Designing a nanobody against a Caryophanon DUF2187 protein

The target was a DUF2187 domain-containing protein from Caryophanon, possibly just one domain of it. Its site combined strands, loops and short helical stretches, with both greasy and charged side chains on offer.

Target sequence: MVKAAVGDHITFTRFNLDLAGTVQKLYDNSVLVELTEDSFKLVMHEIPNEMTVVNHRNYKIVEQMDKAV

Starting nanobody, 125 residues: QVQLVESGGGVVQPGRSLRLSCAASGSISDIVGMGWYRQAPGKQRELVASIGVGSGRKNYADSVKGRFTISRDNSKNTMYLQMNSLKPEDTAVYYCYAVEAGDEDPPENYLMYYWGQGTQVTVSS

The two are predicted to dock like this:
């Protein structure tokens, strides 16, 4: 199981929507994620804040960096 | 434990302004986000605005974008909502909230939220 690090971009599915966010905090079983603005707009009627928790098994790490790979 | 106290609500005419304040106290070091919700009679709660504590990123509901501004002061104990160009549709009880992400591993889709008691905003012609 590959865990994201703080600052990584991740994607995951919730409410049958593809969502994305930036990892803010790492836990043993999960990450705290700040949803992108676009993702939060899709789900703001479902969750009260752009911060949410995603289990390590339920996201994928997006390989994007300031300097392109 | 975090305590939130709202202030600044009132009755105003359409087109006028109000500034809401939310003072946070207690164990605030683990707060990662704050914001405002509102609920009008007979309607569901809706997010008005939010701000990330670390990132400083601000989010607004489309219905208030361009009219409302969320901010935090330099001490970061108090959050504000500047509400300009108020409309009758903005009439609601406004609640501030704070979201906590401490050191304990939370369940998926779970975070601890603290809510204020609410302050009434009434915009009437």
């Amino acid at each position: 199981m590959v865990k994201a690090a703080v600052g990584d971009h991740i994607t995951f599915t919730r409410f049958n929507l593809d969502l994305a966010g930036t990892v803010q905090k790492l836990y043993d079983n999960s990450v705290l994620v700040e949803l992108t603005e676009d993702s939060f707009k899709l789900v703001m009627h479902e969750i009260p804040n752009e911060m949410t928790v995603v289990n390590h098994r339920n996201y994928k790490i997006v390989e994007q960096m300031d300097k392109a790979v | 434990q975090v305590q939130l106290v709202e202030s600044g609500g009132g009755v105003v005419q359409p087109g006028r302004s109000l500034r809401l304040s939310c003072a946070a106290s207690g164990s605030i070091s683990d707060i990662v986000g704050m914001g405002w919700y509102r609920q009008a009679p007979g309607k569901q709660r809706e997010l008005v605005a939010s701000i990330g504590v670390g990132s400083g990123r601000k989010n607004y509901a489309d219905s208030v974008k361009g009219r409302f501004t969320i901010s935090r002061d330099n001490s970061k104990n108090t959050m504000y909502l500047q509400m300009n160009s108020l409309k009758p549709e903005d009439t609601a009880v406004y609640y501030c909230y704070a979201v906590e992400a401490g050191d304990e591993d939370p369940p998926e889709n779970y975070l601890m939220y603290y809510w204020g008691q609410g302050t009434q905003v009434t915009v009437s012609s």

Numbering runs sequentially along each chain, with no antibody scheme. Nothing was measured experimentally: all structures and binding effects were computed. Every mutation was in the binder, and each variant was compared with the working design, the best one up to that point.

Variant 1. According to the prediction, E108Q left the binder no better or worse at holding the target. This CDR3 glutamate had formed a salt bridge with target R14 and hydrogen bonds with N55 and N58. Glutamine kept no steady contact, and binder N109 let go of R14 too, so these polar links seemed to contribute little overall.

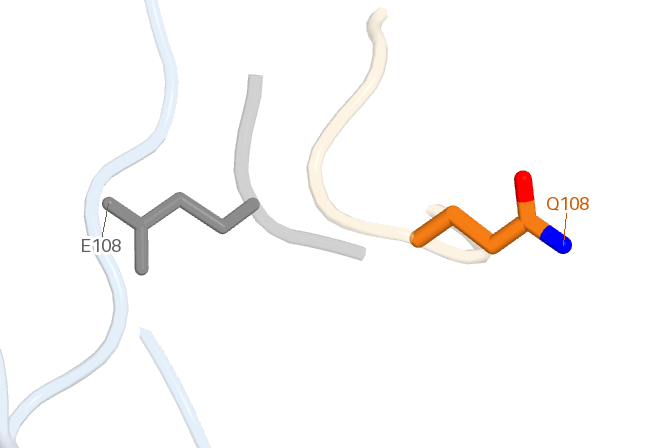
E108Q, old binder overlaid on the new pose; close-ups show old side chains in gray, new ones in orange and any nearby target residues in blue. Throughout, dashed lines are the polar contacts of just the one model drawn; the discussion ignores those that don't recur across predictions.

Variant 2. The binder bearing E104D and P106Y was predicted to stick about as well as the working design. In CDR3, E104 had only grazed target Y27, while P106 had rested against Y27 and V53. Neither replacement made steady contact, but binder D103 settled against Y27, perhaps compensating.

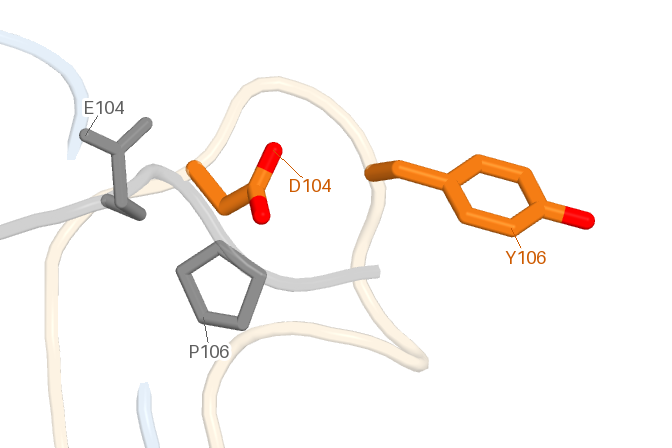
E104D and P106Y, with the old binder overlaid on the new pose.

Variant 3. D103G with N109G was an affinity-neutral change in the model. Binder position 103 lost its salt bridge to target K25, and 109 lost its hydrogen bonds to R14 and T52. The backbone pairing between 109 and target V53, which needs no side chain, survived. Both side chains looked dispensable in this pose.

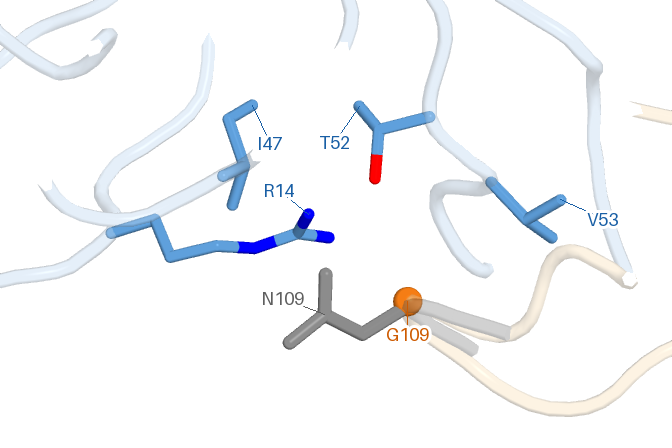
N109G beside target R14, I47, T52 and V53.

Variant 4. With N59L and N109A introduced, predicted binding improved. In CDR2, leucine gave up a hydrogen bond to target E50 but lay against E37, F40 and E50, plausibly a good match for an aromatic ring and the carbon stems of two glutamates. Alanine kept only the backbone pairing with target V53, and binder K65 gained a salt bridge to E37. Neither mutation could be credited alone, and both entered the working design.

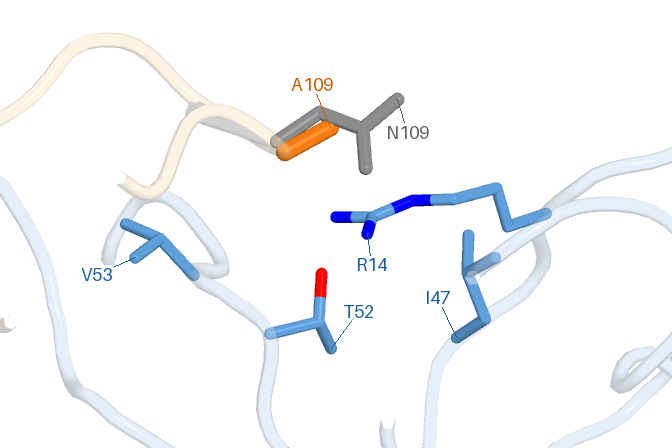
N109A beside target R14, I47, T52 and V53.

Variant 5. The computed affinity of S55G came out far behind the working design. This CDR2 serine had hydrogen-bonded to target E34, whereas glycine made no steady contact. Binder R57 gained a salt bridge to E34 but lost its bond to the L35 backbone, and binder L59 left F40. The serine may have helped seat the whole loop.

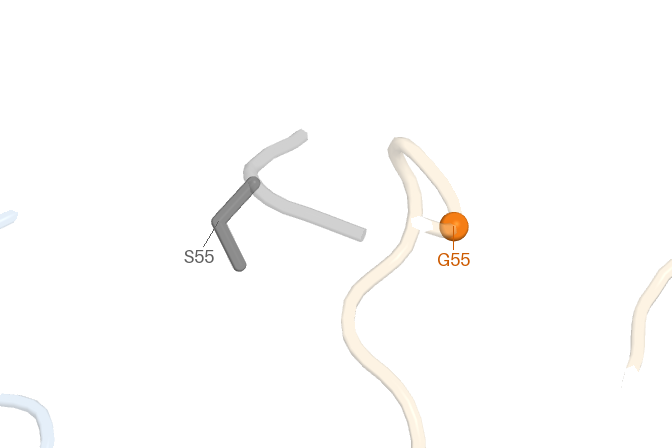
S55G, with the old binder overlaid on the new pose.

Variant 6. R57W against the working design gave a large predicted advantage to the working design. The binder's CDR2 arginine had lain along target E34 and hydrogen-bonded to the L35 backbone. With tryptophan, the complex could not be modelled reliably. A rigid, neutral ring was probably a poor substitute for a flexible cation on this acidic patch.

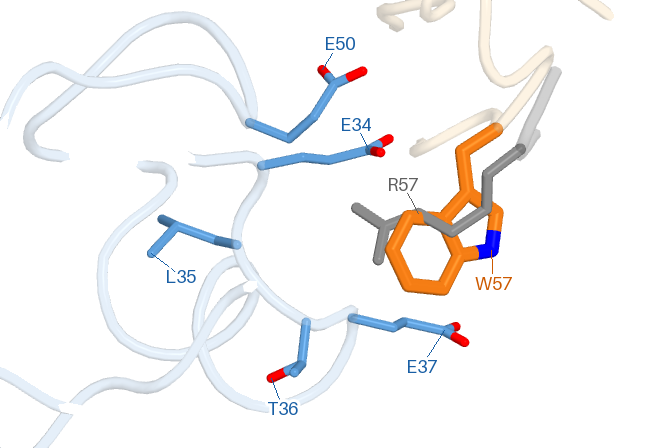
R57W near target E34, L35, T36, E37 and E50.

Variant 7. According to the prediction, I51K with A109T made the binder worse at holding the target. Position 51 in CDR2 only brushed target E50 either way, while threonine kept the V53 pairing and added contact with R14. These contacts did not explain the loss. Residue 51 usually faces a nanobody's core, where lysine could be disruptive, but it was not tested alone.

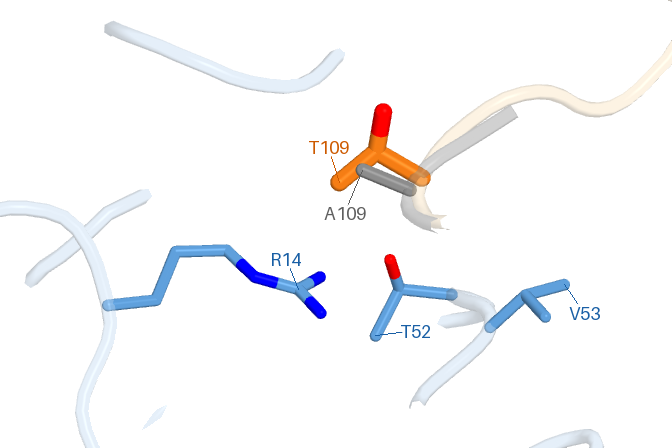
A109T beside target R14, T52 and V53.

Variant 8. The binder bearing V99L and Y113K was predicted to stick far less well than the working design. In CDR3, V99 had sat against target N49 and Y113 against P48. The variant had no dependable pose. Crowding by leucine, or the loss of an aromatic face against proline, could each have been responsible.

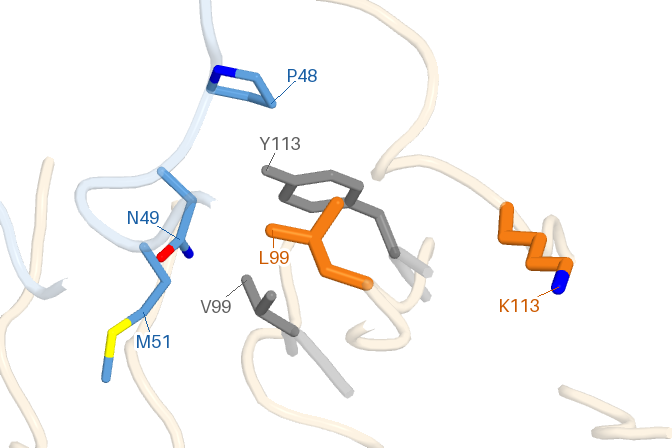
V99L and Y113K near target P48, N49 and M51.

Variant 9. Y110K was affinity-neutral in the model. Tyrosine and lysine alike scarcely reached target V53, suggesting that this CDR3 position lay at the margin. The salt bridge from binder K65 to target E37 disappeared at no evident cost.

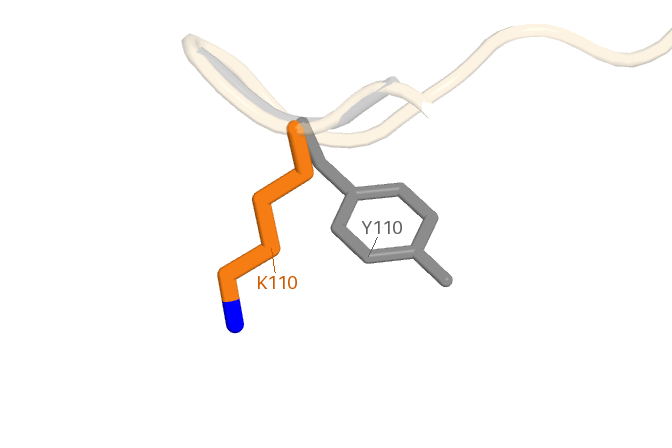
The Y110K mutation in the binder.

Variant 10. When G102E was introduced, predicted binding improved. The CDR3 glycine had made backbone hydrogen bonds to target K25 and Y27, yet glutamate had no steady partner. Binder D103 exchanged its K25 salt bridge for contact with Y27, and binder R57 gained a salt bridge to E34. The contacts offered no clear explanation, though replacing glycine may have restricted the loop's shape. G102E was carried forward.

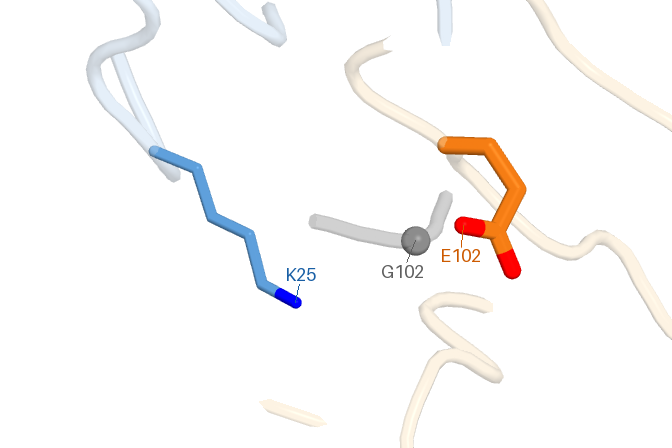
G102E near target K25.

Variant 11. The computed affinity of R57H with L59A came out far behind the working design. Binder R57 had engaged target E34 and L35, and L59 had covered E37, F40 and E50. With both shortened, no trustworthy pose emerged. Lost charge and lost packing were both plausible causes, and the pairing could not separate them.

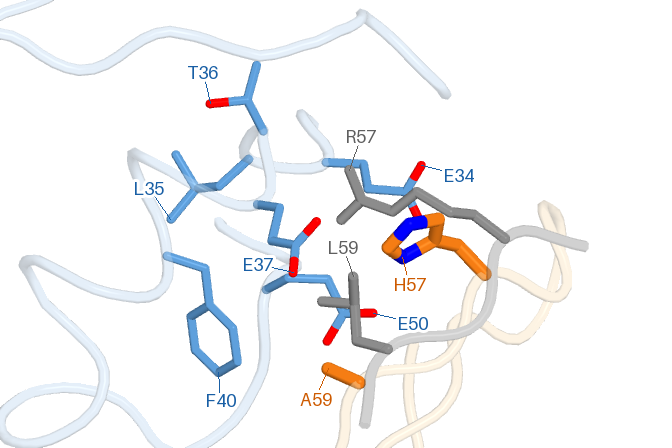
R57H and L59A near target E34, L35, T36, E37, F40 and E50.

Variant 12. For S55D, the predicted advantage went to the working design by a wide margin. Serine's hydrogen bond to target E34 gave way to two negative charges side by side, which probably repelled each other.

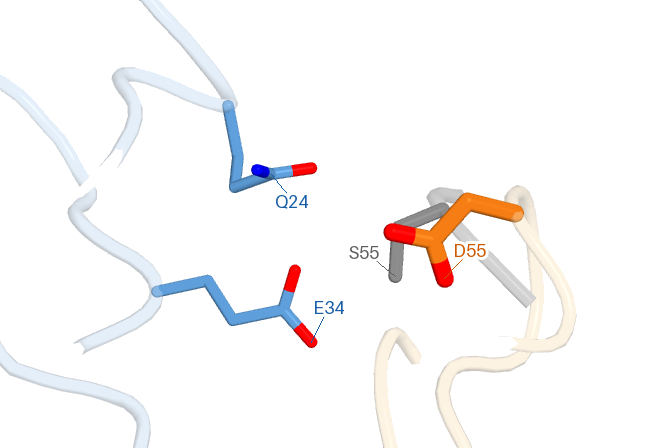
S55D near target Q24 and E34.

Variant 13. According to the prediction, S55L made the binder much worse at holding the target. Leucine could not reproduce the hydrogen bond to target E34, and the binder could not be placed with confidence. Since glycine, aspartate and leucine had all fared badly, this pose appeared to need a small hydrogen-bond donor here.

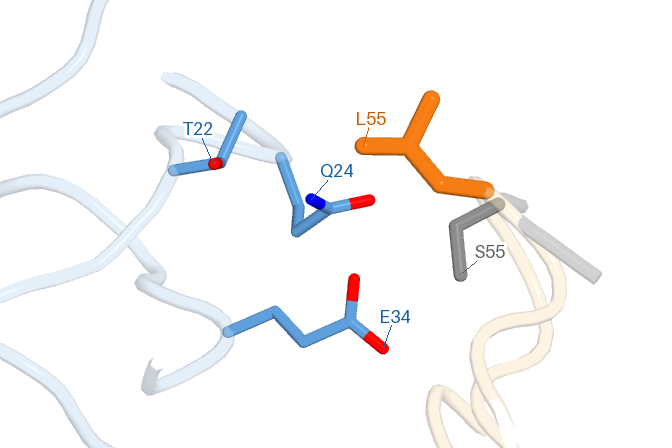
S55L near target T22, Q24 and E34.

Variant 14. The binder bearing S50N and G52W was predicted to stick better than the working design. In CDR2, glycine had hardly reached the target, whereas tryptophan spread across Q24, L32, V33, E34, E50 and M51 and hydrogen-bonded to E50. Asparagine retained serine's bond to target E50 and added packing against N49 and E50. The pose shifted, and binder S55 lost its bond to E34. Filling vacant space seemed a likely benefit, although neither mutation was tested alone. Both joined the working design.

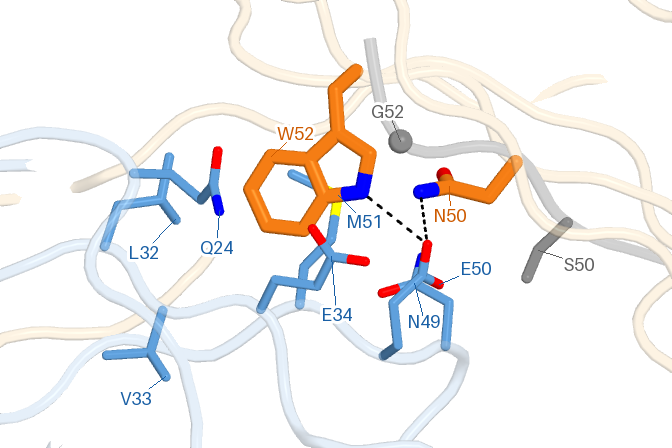
S50N and G52W among target Q24, L32, V33, E34, N49, E50 and M51.

Variant 15. P106Y, now by itself, was an affinity-neutral change in the model. In the shifted pose, neither proline nor tyrosine touched the target steadily. Binder D103 and D105 gained backbone hydrogen bonds to target N29 and target R57, respectively, without apparent benefit.

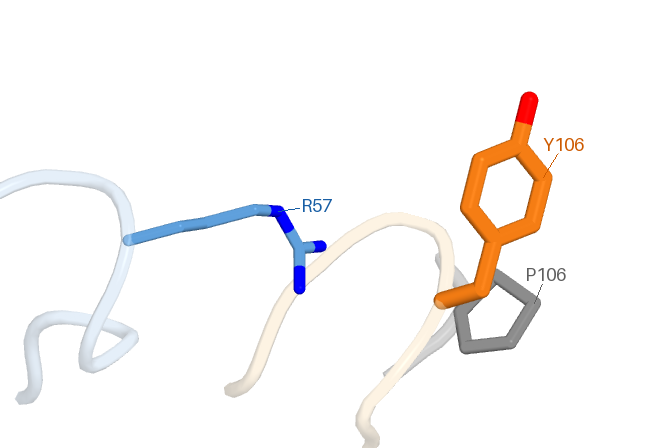
P106Y near target R57.

Variant 16. With D103L and D105L introduced, predicted binding weakened. Binder D103 had by now been hydrogen-bonding to target D28, N29 and S30, and D105 had formed a salt bridge with target R57. L103 kept only contact with Y27, and L105 had no steady partner. This polar edge seemed to favor hydrogen-bond acceptors, though the share of each aspartate was unknown.

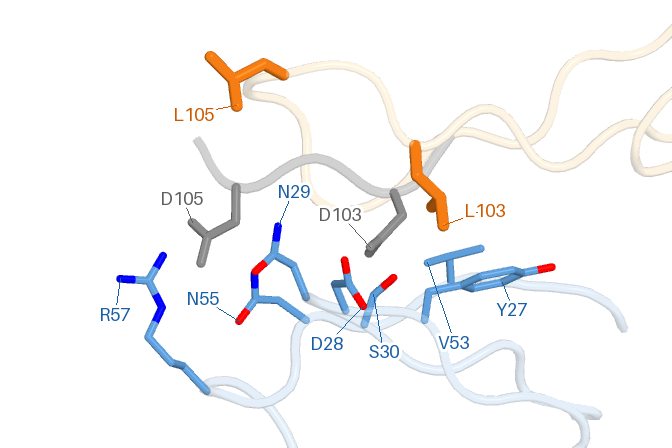
D103L and D105L near target Y27, D28, N29, S30, V53, N55 and R57.

The best design overall was variant 14, carrying S50N, G52W, N59L, G102E and N109A. It was predicted to bind far better than the starting nanobody, with a confidently modelled interface.

Final sequence: QVQLVESGGGVVQPGRSLRLSCAASGSISDIVGMGWYRQAPGKQRELVANIWVGSGRKLYADSVKGRFTISRDNSKNTMYLQMNSLKPEDTAVYYCYAVEAEDEDPPEAYLMYYWGQGTQVTVSS

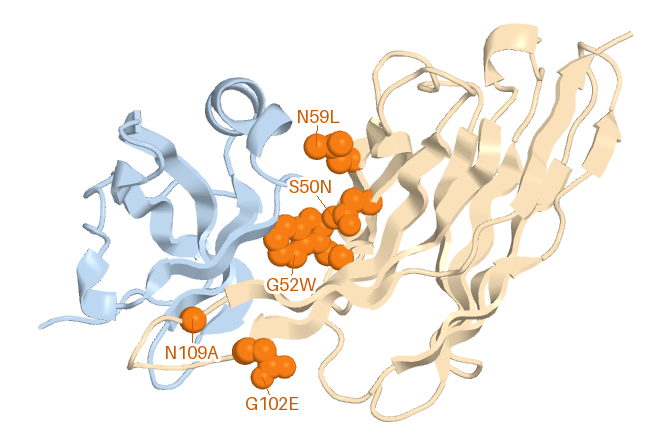
The final complex, with the target pale blue, the binder pale orange and side chains that differ from the start as orange spheres.

For this target, the predictions favored a CDR2 that filled space and complemented the acidic patch around E34 and E50. In the binder, that meant a large aromatic at 52 reaching target L32 and M51, a hydrogen-bonding side chain at 50, arginine at 57 and leucine at 59, with the caveat that the gains here came in pairs. Serine was preferred at 55, at least before the pose shifted.

In CDR3, the predictions favored keeping V99 and Y113 near the target's P48–N49 loop, and aspartates at 103 and 105 facing its polar edge. Glutamate was preferred to glycine at 102 for unclear reasons, a small residue sufficed at 109, and 106, 108 and 110 tolerated the replacements tried. The changes to avoid were those that put a negative charge beside target E34, removed the binder's arginine there, or exchanged the two CDR3 aspartates for greasy side chains.